The target is the ATP synthase epsilon chain from Candidatus Berkelbacteria, and the binder is a nanobody.

Target sequence (possibly one domain of the chain): MLHLKLISSEKTLYDHEVYEVLLPTTSGQIAILPGHEPLITVVDTGIIIVRSQSNTRENGQDYLATTGGIAEIKDNTVRILCDSATRSEDLNELEIKKARDRALQMKKEAKDDRSQAGASSELARSLNDLKLLEMLKKHRK
Starting binder sequence: DVQLQESGGGLVQAGGSLRLSCAASGSTSGILMRGWWRQAPGKEREFVARILIDGSTKLADSVKGRFTISIDSAENTLALQMNRLKPEDTAVYYCFAYAGKKYWGQGTQVTVSS

In silico complex, binder last:
């Protein structure tokens, strides 16, 4: 078993024993299995796939969308420091599209730099979530 | 362990520039990420910029085109060049490093007057 710890600067996002972790890297997707040699790699924007049980479709796989980070593999432990990550069960396409539409409207109505910056940040987050959701849909197929 | 010391904060007029520095000491060969976060009064701490061990950088949308992050590996010093500063950039700026653990500096105050 691997110990997967996925963190951000502020909190722990995932902390479980798992069978396999698939990481998006700049050189492509890589798989981390128990006994994997020590490795440090940059995690690219994409989908982290987590298998919590060996080879059964009914238990499914956990998917985490990330905008990047760094992964350290050592002593059967995978530590991933992410810029951001969203678990697939937390993604709601309808709510994300609503948030995008709201942010676009706020940006059109913004009168000052503070309002514009807030609306732009919300829009960027929503577009990133939608992009990752699209990537998740493609990957599952 | 890693120790982080910020410097370069201060008071500046809008449109001006500041350069923040963060010296790292201790067990620095294991640092995988360095960066800057900031916290304005009454607000949550927010991401500003970071640099990974492979040299790749990321900046928050609100500072892109104005701020540049860099590292002098010979001096073990992380820098944040801040240009065209705005009053909304006023905050305490914290140096951050990750080396198996998270390390934070004590913070340096940046104040941008209009």

The structures and the binding outcomes below are all computed estimates of interface quality, with no experiment behind them. Numbering runs sequentially along each chain, not by an antibody scheme.

### Trial 1: D54R

For binding to the target, the substitution D54R is predicted to be harmful, so the running best keeps D54. This binder residue sits in CDR2, where its side chain rests against V42 on a strand of the target. Arginine is longer and reverses the charge. The model gives no trustworthy placement for the variant, so its new contacts can't be read. A likely reason is that a bulky, charged group is a poor neighbor for the greasy side chain of V42.

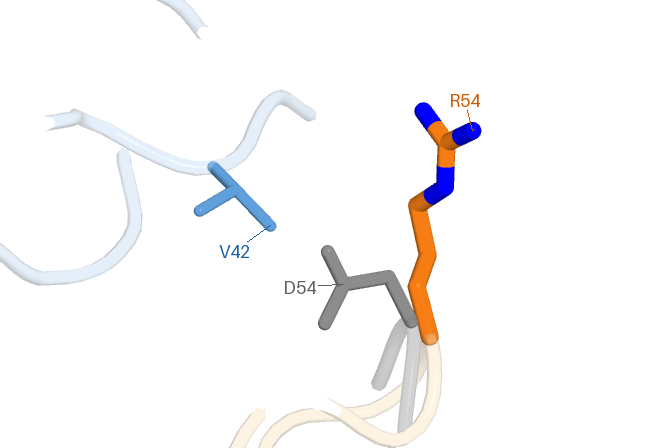
Close-up of D54R laid onto the earlier design's pose, with the old side chain in gray, the new one in orange and the target's V42 in blue. Only one of the repeated predictions is pictured each time, with dashes for its possible hydrogen bonds; the text counts only contacts that most of the models share.

### Trial 2: Y98G

With Y98G in place, binding to the target is predicted to be weaker than for the running best, and Y98 stays. In CDR3, Y98 lies against I7 and L81 of the target, both hydrophobic. Glycine has no side chain to cover them, which probably accounts for the loss. The variant's own pose is too uncertain to show what, if anything, fills the space.

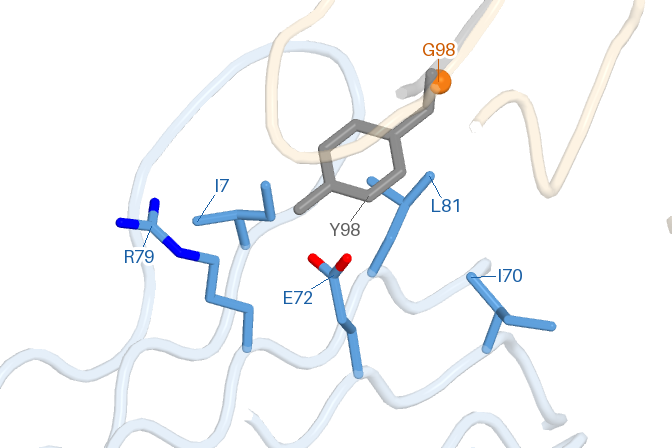
Close-up of Y98G laid onto the earlier design's pose, with target residues I7, I70, E72, R79 and L81.

### Trial 3: L52Y

The L52Y variant of this binder is predicted to bind the target less tightly than the running best, which therefore keeps L52. This CDR2 leucine touches V42 of the target, a simple contact between two aliphatic side chains. Tyrosine is bigger and carries a polar hydroxyl. It may be too large for the space leucine occupies, though without a reliable pose for the variant that remains a guess.

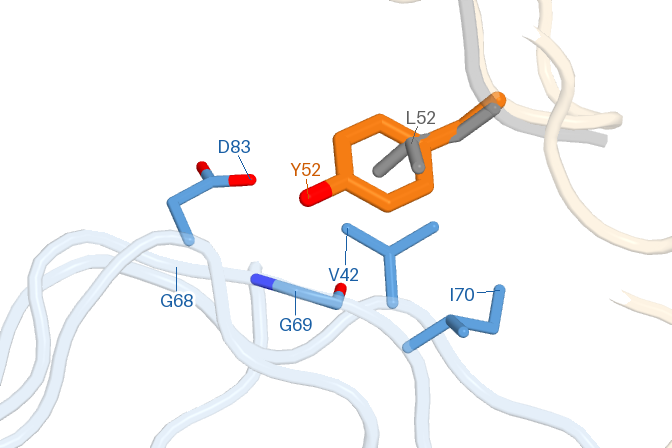
Close-up of L52Y laid onto the earlier design's pose, with target residues V42, G68, G69, I70 and D83.

### Trial 4: L32W

For binding to the target, L32W is predicted to be harmful, and L32 is retained. L32 is in CDR1 and reaches I40, I70 and E72 on the target's strands. Tryptophan is also hydrophobic, so greasiness alone doesn't settle the matter. Size is the more plausible problem, since a large indole may not fit where leucine does. The model doesn't settle on a pose that would confirm this.

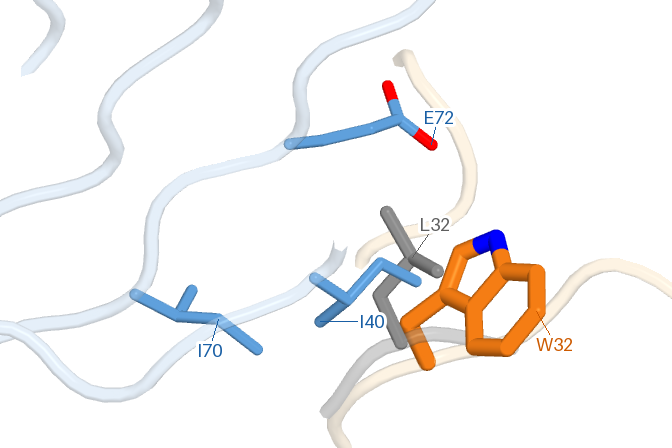
Close-up of L32W, with target residues I40, I70 and E72.

### Trial 5: R50Y

With R50Y in place, binding to the target is predicted to be weaker than for the running best, so R50 stays. From CDR2, R50 forms a salt bridge with D83 of the target. Tyrosine is uncharged and can't replace that ionic pairing, which is the likely cost. Where the tyrosine itself would go is unclear from the model.

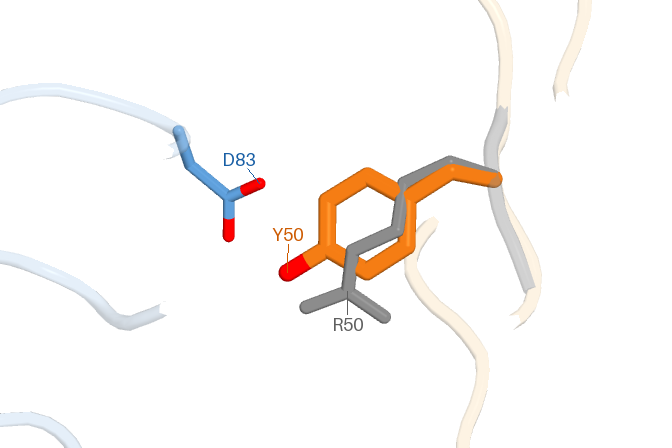
Close-up of R50Y laid onto the earlier design's pose, with target residue D83.

### Trial 6: M33Y

The M33Y variant of this binder is predicted to bind the target much more tightly than the running best, and it becomes the new running best. In CDR1, M33 touches only L81 of the target. Y33 keeps that contact, adds I70 and D83, and hydrogen-bonds to D83. Tyrosine probably suits this mixed spot because it offers both an aromatic ring for the hydrophobic residues and a polar hydroxyl. Elsewhere in the binder, K102 also picks up contact with the target's I7, so the gain may not come from position 33 alone.

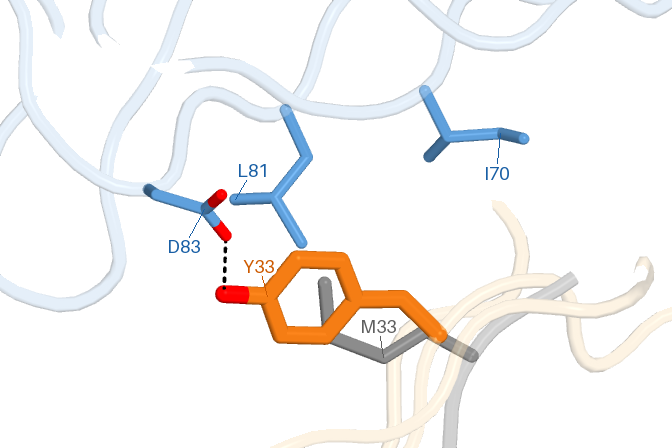
Close-up of M33Y, with target residues I70, L81 and D83.

### Trial 7: Y33K

For binding to the target, Y33K is predicted to be strongly harmful, so Y33 is kept. The substitution puts a positive charge near the target's acidic D83, which might look attractive on paper. But Y33 also covers I70 and L81, and lysine has no aromatic ring to do that. Losing the ring is the probable reason, although the variant has no dependable pose to check against.

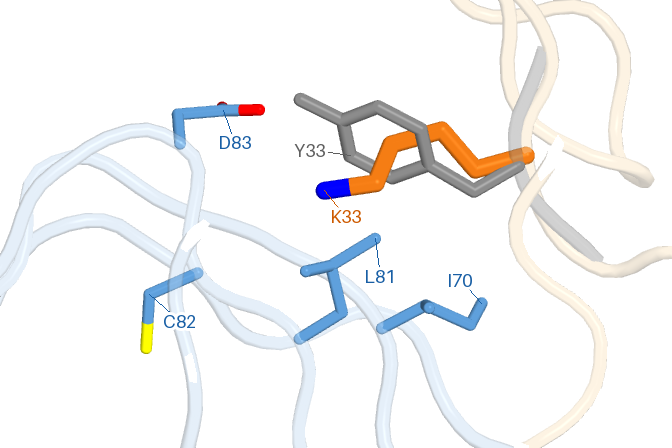
Close-up of Y33K laid onto the earlier design's pose, with target residues I70, L81, C82 and D83.

### Trial 8: K58R

With K58R in place, binding to the target is predicted to be stronger than for the running best, and R58 is carried forward alongside Y33. In CDR2, K58 hydrogen-bonds to T67 of the target and forms a salt bridge with D83. R58 keeps the salt bridge and still touches T67, but the hydrogen bond is no longer seen, and its positive charge now sits close to the target's K131.

So the local changes are mixed. The clearer additions are in the binder's framework, where A40 meets A117, P41 meets R114 and K43 meets S121. This wider contact may explain the gain, but the model can't say how much is owed to the arginine itself.

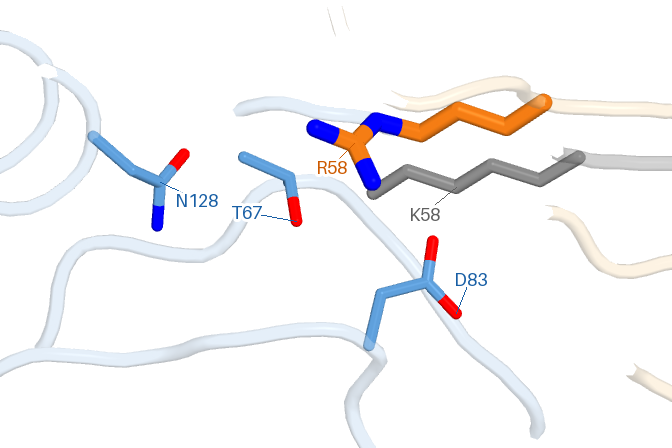
Close-up of K58R, with target residues T67, D83 and N128.

### Trial 9: R50F

The R50F variant of this binder is predicted to bind the target far less tightly than the running best, which holds on to R50. In the running best, R50 both touches D83 and pairs with it ionically. Phenylalanine is purely hydrophobic and leaves that acidic partner unanswered, the same likely problem as with tyrosine here. No convincing pose emerges for the variant.

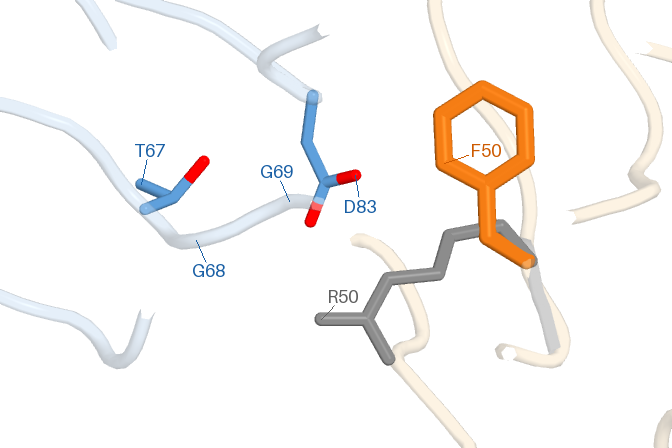
Close-up of R50F laid onto the earlier design's pose, with target residues T67, G68, G69 and D83.

### Trial 10: R50E

For binding to the target, R50E is predicted to be severely harmful, and R50 remains. The position is the same, but this time the charge is reversed. Glutamate would face the target's D83 with a like charge, so repulsion probably replaces attraction. The model can't place this variant with any assurance either.

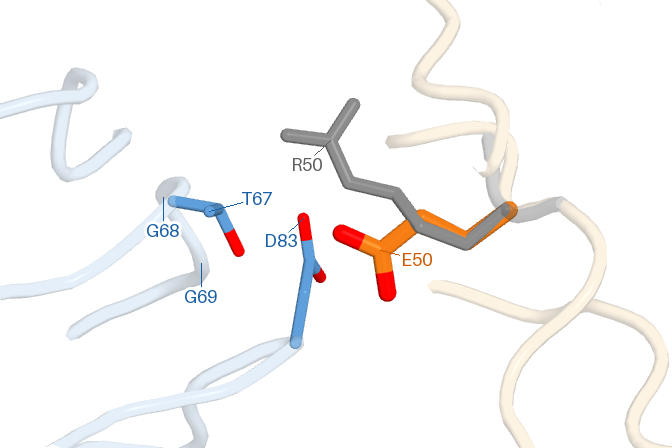
Close-up of R50E laid onto the earlier design's pose, with target residues T67, G68, G69 and D83.

### Trial 11: L52D

With L52D in place, binding to the target is predicted to be much weaker than for the running best, so L52 stays. Leucine's role is still its contact with V42 of the target. Aspartate is shorter and charged, and a hydrophobic neighbor gives it nothing to pair with. That mismatch is the likely reason, though the variant's contacts can't be resolved.

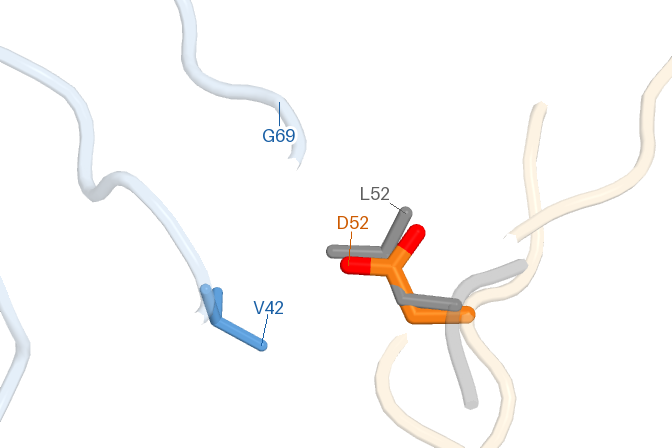
Close-up of L52D laid onto the earlier design's pose, with target residues V42 and G69.

### Trial 12: Y98L

The Y98L variant of this binder is predicted to bind the target far less tightly than the running best, and Y98 is retained. In the running best, Y98 rests against L81 of the target. Leucine is hydrophobic too, so this result suggests that greasiness isn't enough here. The larger aromatic ring seems to matter, but the uncertain pose leaves the details open.

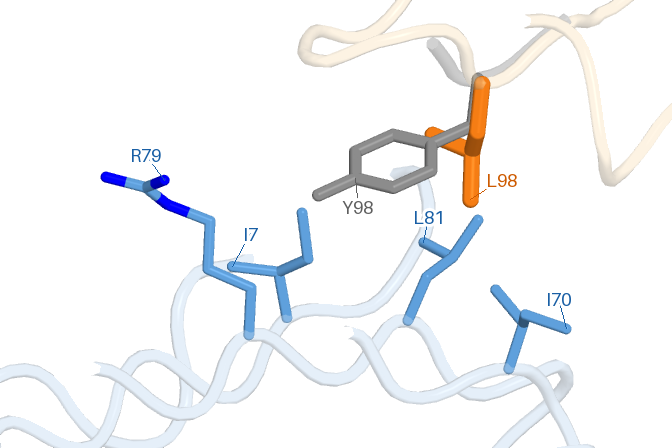
Close-up of Y98L laid onto the earlier design's pose, with target residues I7, I70, R79 and L81.

### Trial 13: S56A

For binding to the target, S56A is predicted to be harmful, so S56 is kept. This CDR2 serine only grazes V42 of the target, and alanine makes no lasting contact there. That small local change doesn't explain the result well.

The larger differences are elsewhere. The salt bridges from binder R45 to target E10 and from binder D61 to target K131 disappear, as does the hydrogen bond from the backbone of S114 to D113. L52 gains contact with G69. The modelled pose may have shifted, but the contacts don't show why removing one hydroxyl would cause that.

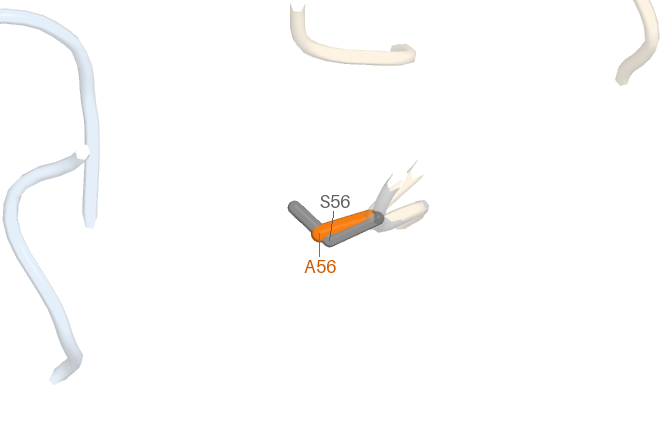
Close-up of S56A, with the old binder laid onto the new pose and no target residue close enough to be drawn.

### Trial 14: K102M

With K102M in place, binding to the target is predicted to be much weaker than for the running best, which keeps K102. In CDR3, the K102 side chain hydrogen-bonds to the backbone of S8 and S9 in a target loop, and also touches I7 and S9. Methionine could still offer a hydrophobic chain, but it lacks lysine's charged amine. Losing those hydrogen bonds is the probable cause, though the variant's pose is too doubtful to confirm it.

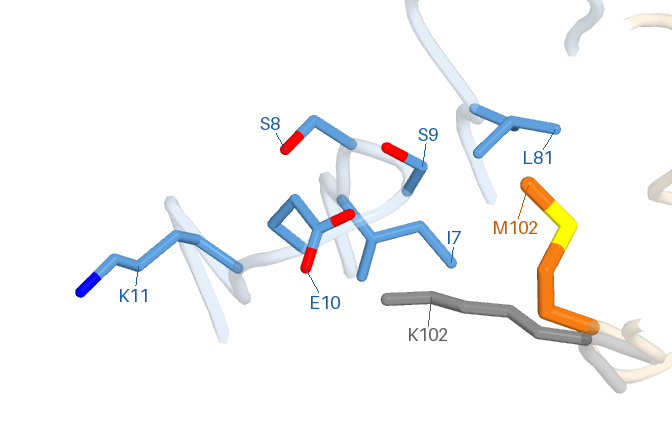
Close-up of K102M laid onto the earlier design's pose, with target residues I7, S8, S9, E10, K11 and L81.

### Trial 15: Y33R

The Y33R variant of this binder is predicted to bind the target far less tightly than the running best, and Y33 stays. Arginine, like lysine, brings a positive charge towards D83 but no aromatic ring to set against I70 and L81. The likely lesson is that charge can't stand in for tyrosine's mix of ring and hydroxyl, even though the model gives no firm pose for the arginine.

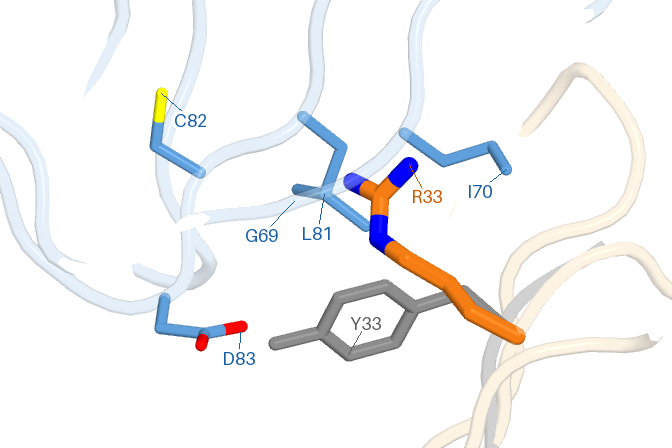
Close-up of Y33R laid onto the earlier design's pose, with target residues G69, I70, L81, C82 and D83.

### Where the design ends up

The overall best is the starting binder with M33Y and K58R. It is predicted to bind far better than the start, and its modelled interface is held with moderate confidence.

Final binder sequence: DVQLQESGGGLVQAGGSLRLSCAASGSTSGILYRGWWRQAPGKEREFVARILIDGSTRLADSVKGRFTISIDSAENTLALQMNRLKPEDTAVYYCFAYAGKKYWGQGTQVTVSS

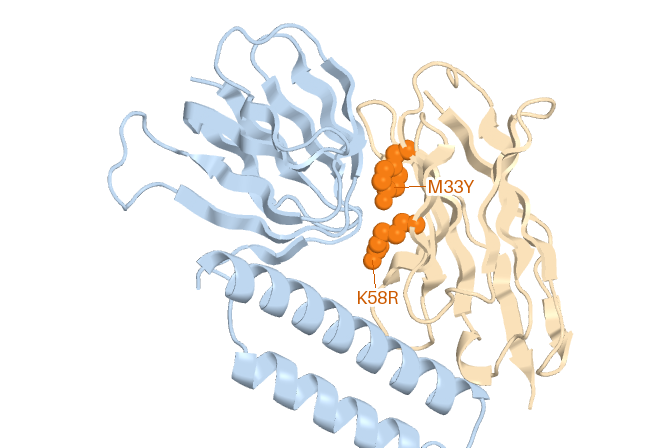
The whole final complex, with the target in pale blue, the binder in pale orange and the side chains that differ from the start shown as orange spheres.

### What this target wants from a binder

The predictions favor a binder that matches a hydrophobic strand surface and the acidic D83 beside it. Position 33 wants tyrosine, which serves both: methionine ranks well below it, and so do lysine and arginine. Position 98 also favors tyrosine, since neither glycine nor leucine holds up against L81.

Position 50 wants a positive charge for D83. Tyrosine, phenylalanine and glutamate all lose there, and lysine is untested. At position 58 arginine is preferred over lysine, but that gain arrives with new framework contacts, so the cause is uncertain.

Leucine is the best choice tried at 52, beside V42, and at 32, beside I40 and I70. Avoid larger aromatics at both, and acid at 52. Keep lysine at 102, where its side chain hydrogen-bonds to the backbone of the S8 and S9 loop. Aspartate at 54 and serine at 56 are also better left alone, though each rests on a single substitution, and the serine's role is unexplained.

The framework contributes too, with W37 hydrogen-bonding to S9, and R45, D61 and E88 forming salt bridges with E10, K131 and K107. None of these was varied, so their importance is only suggested by the model.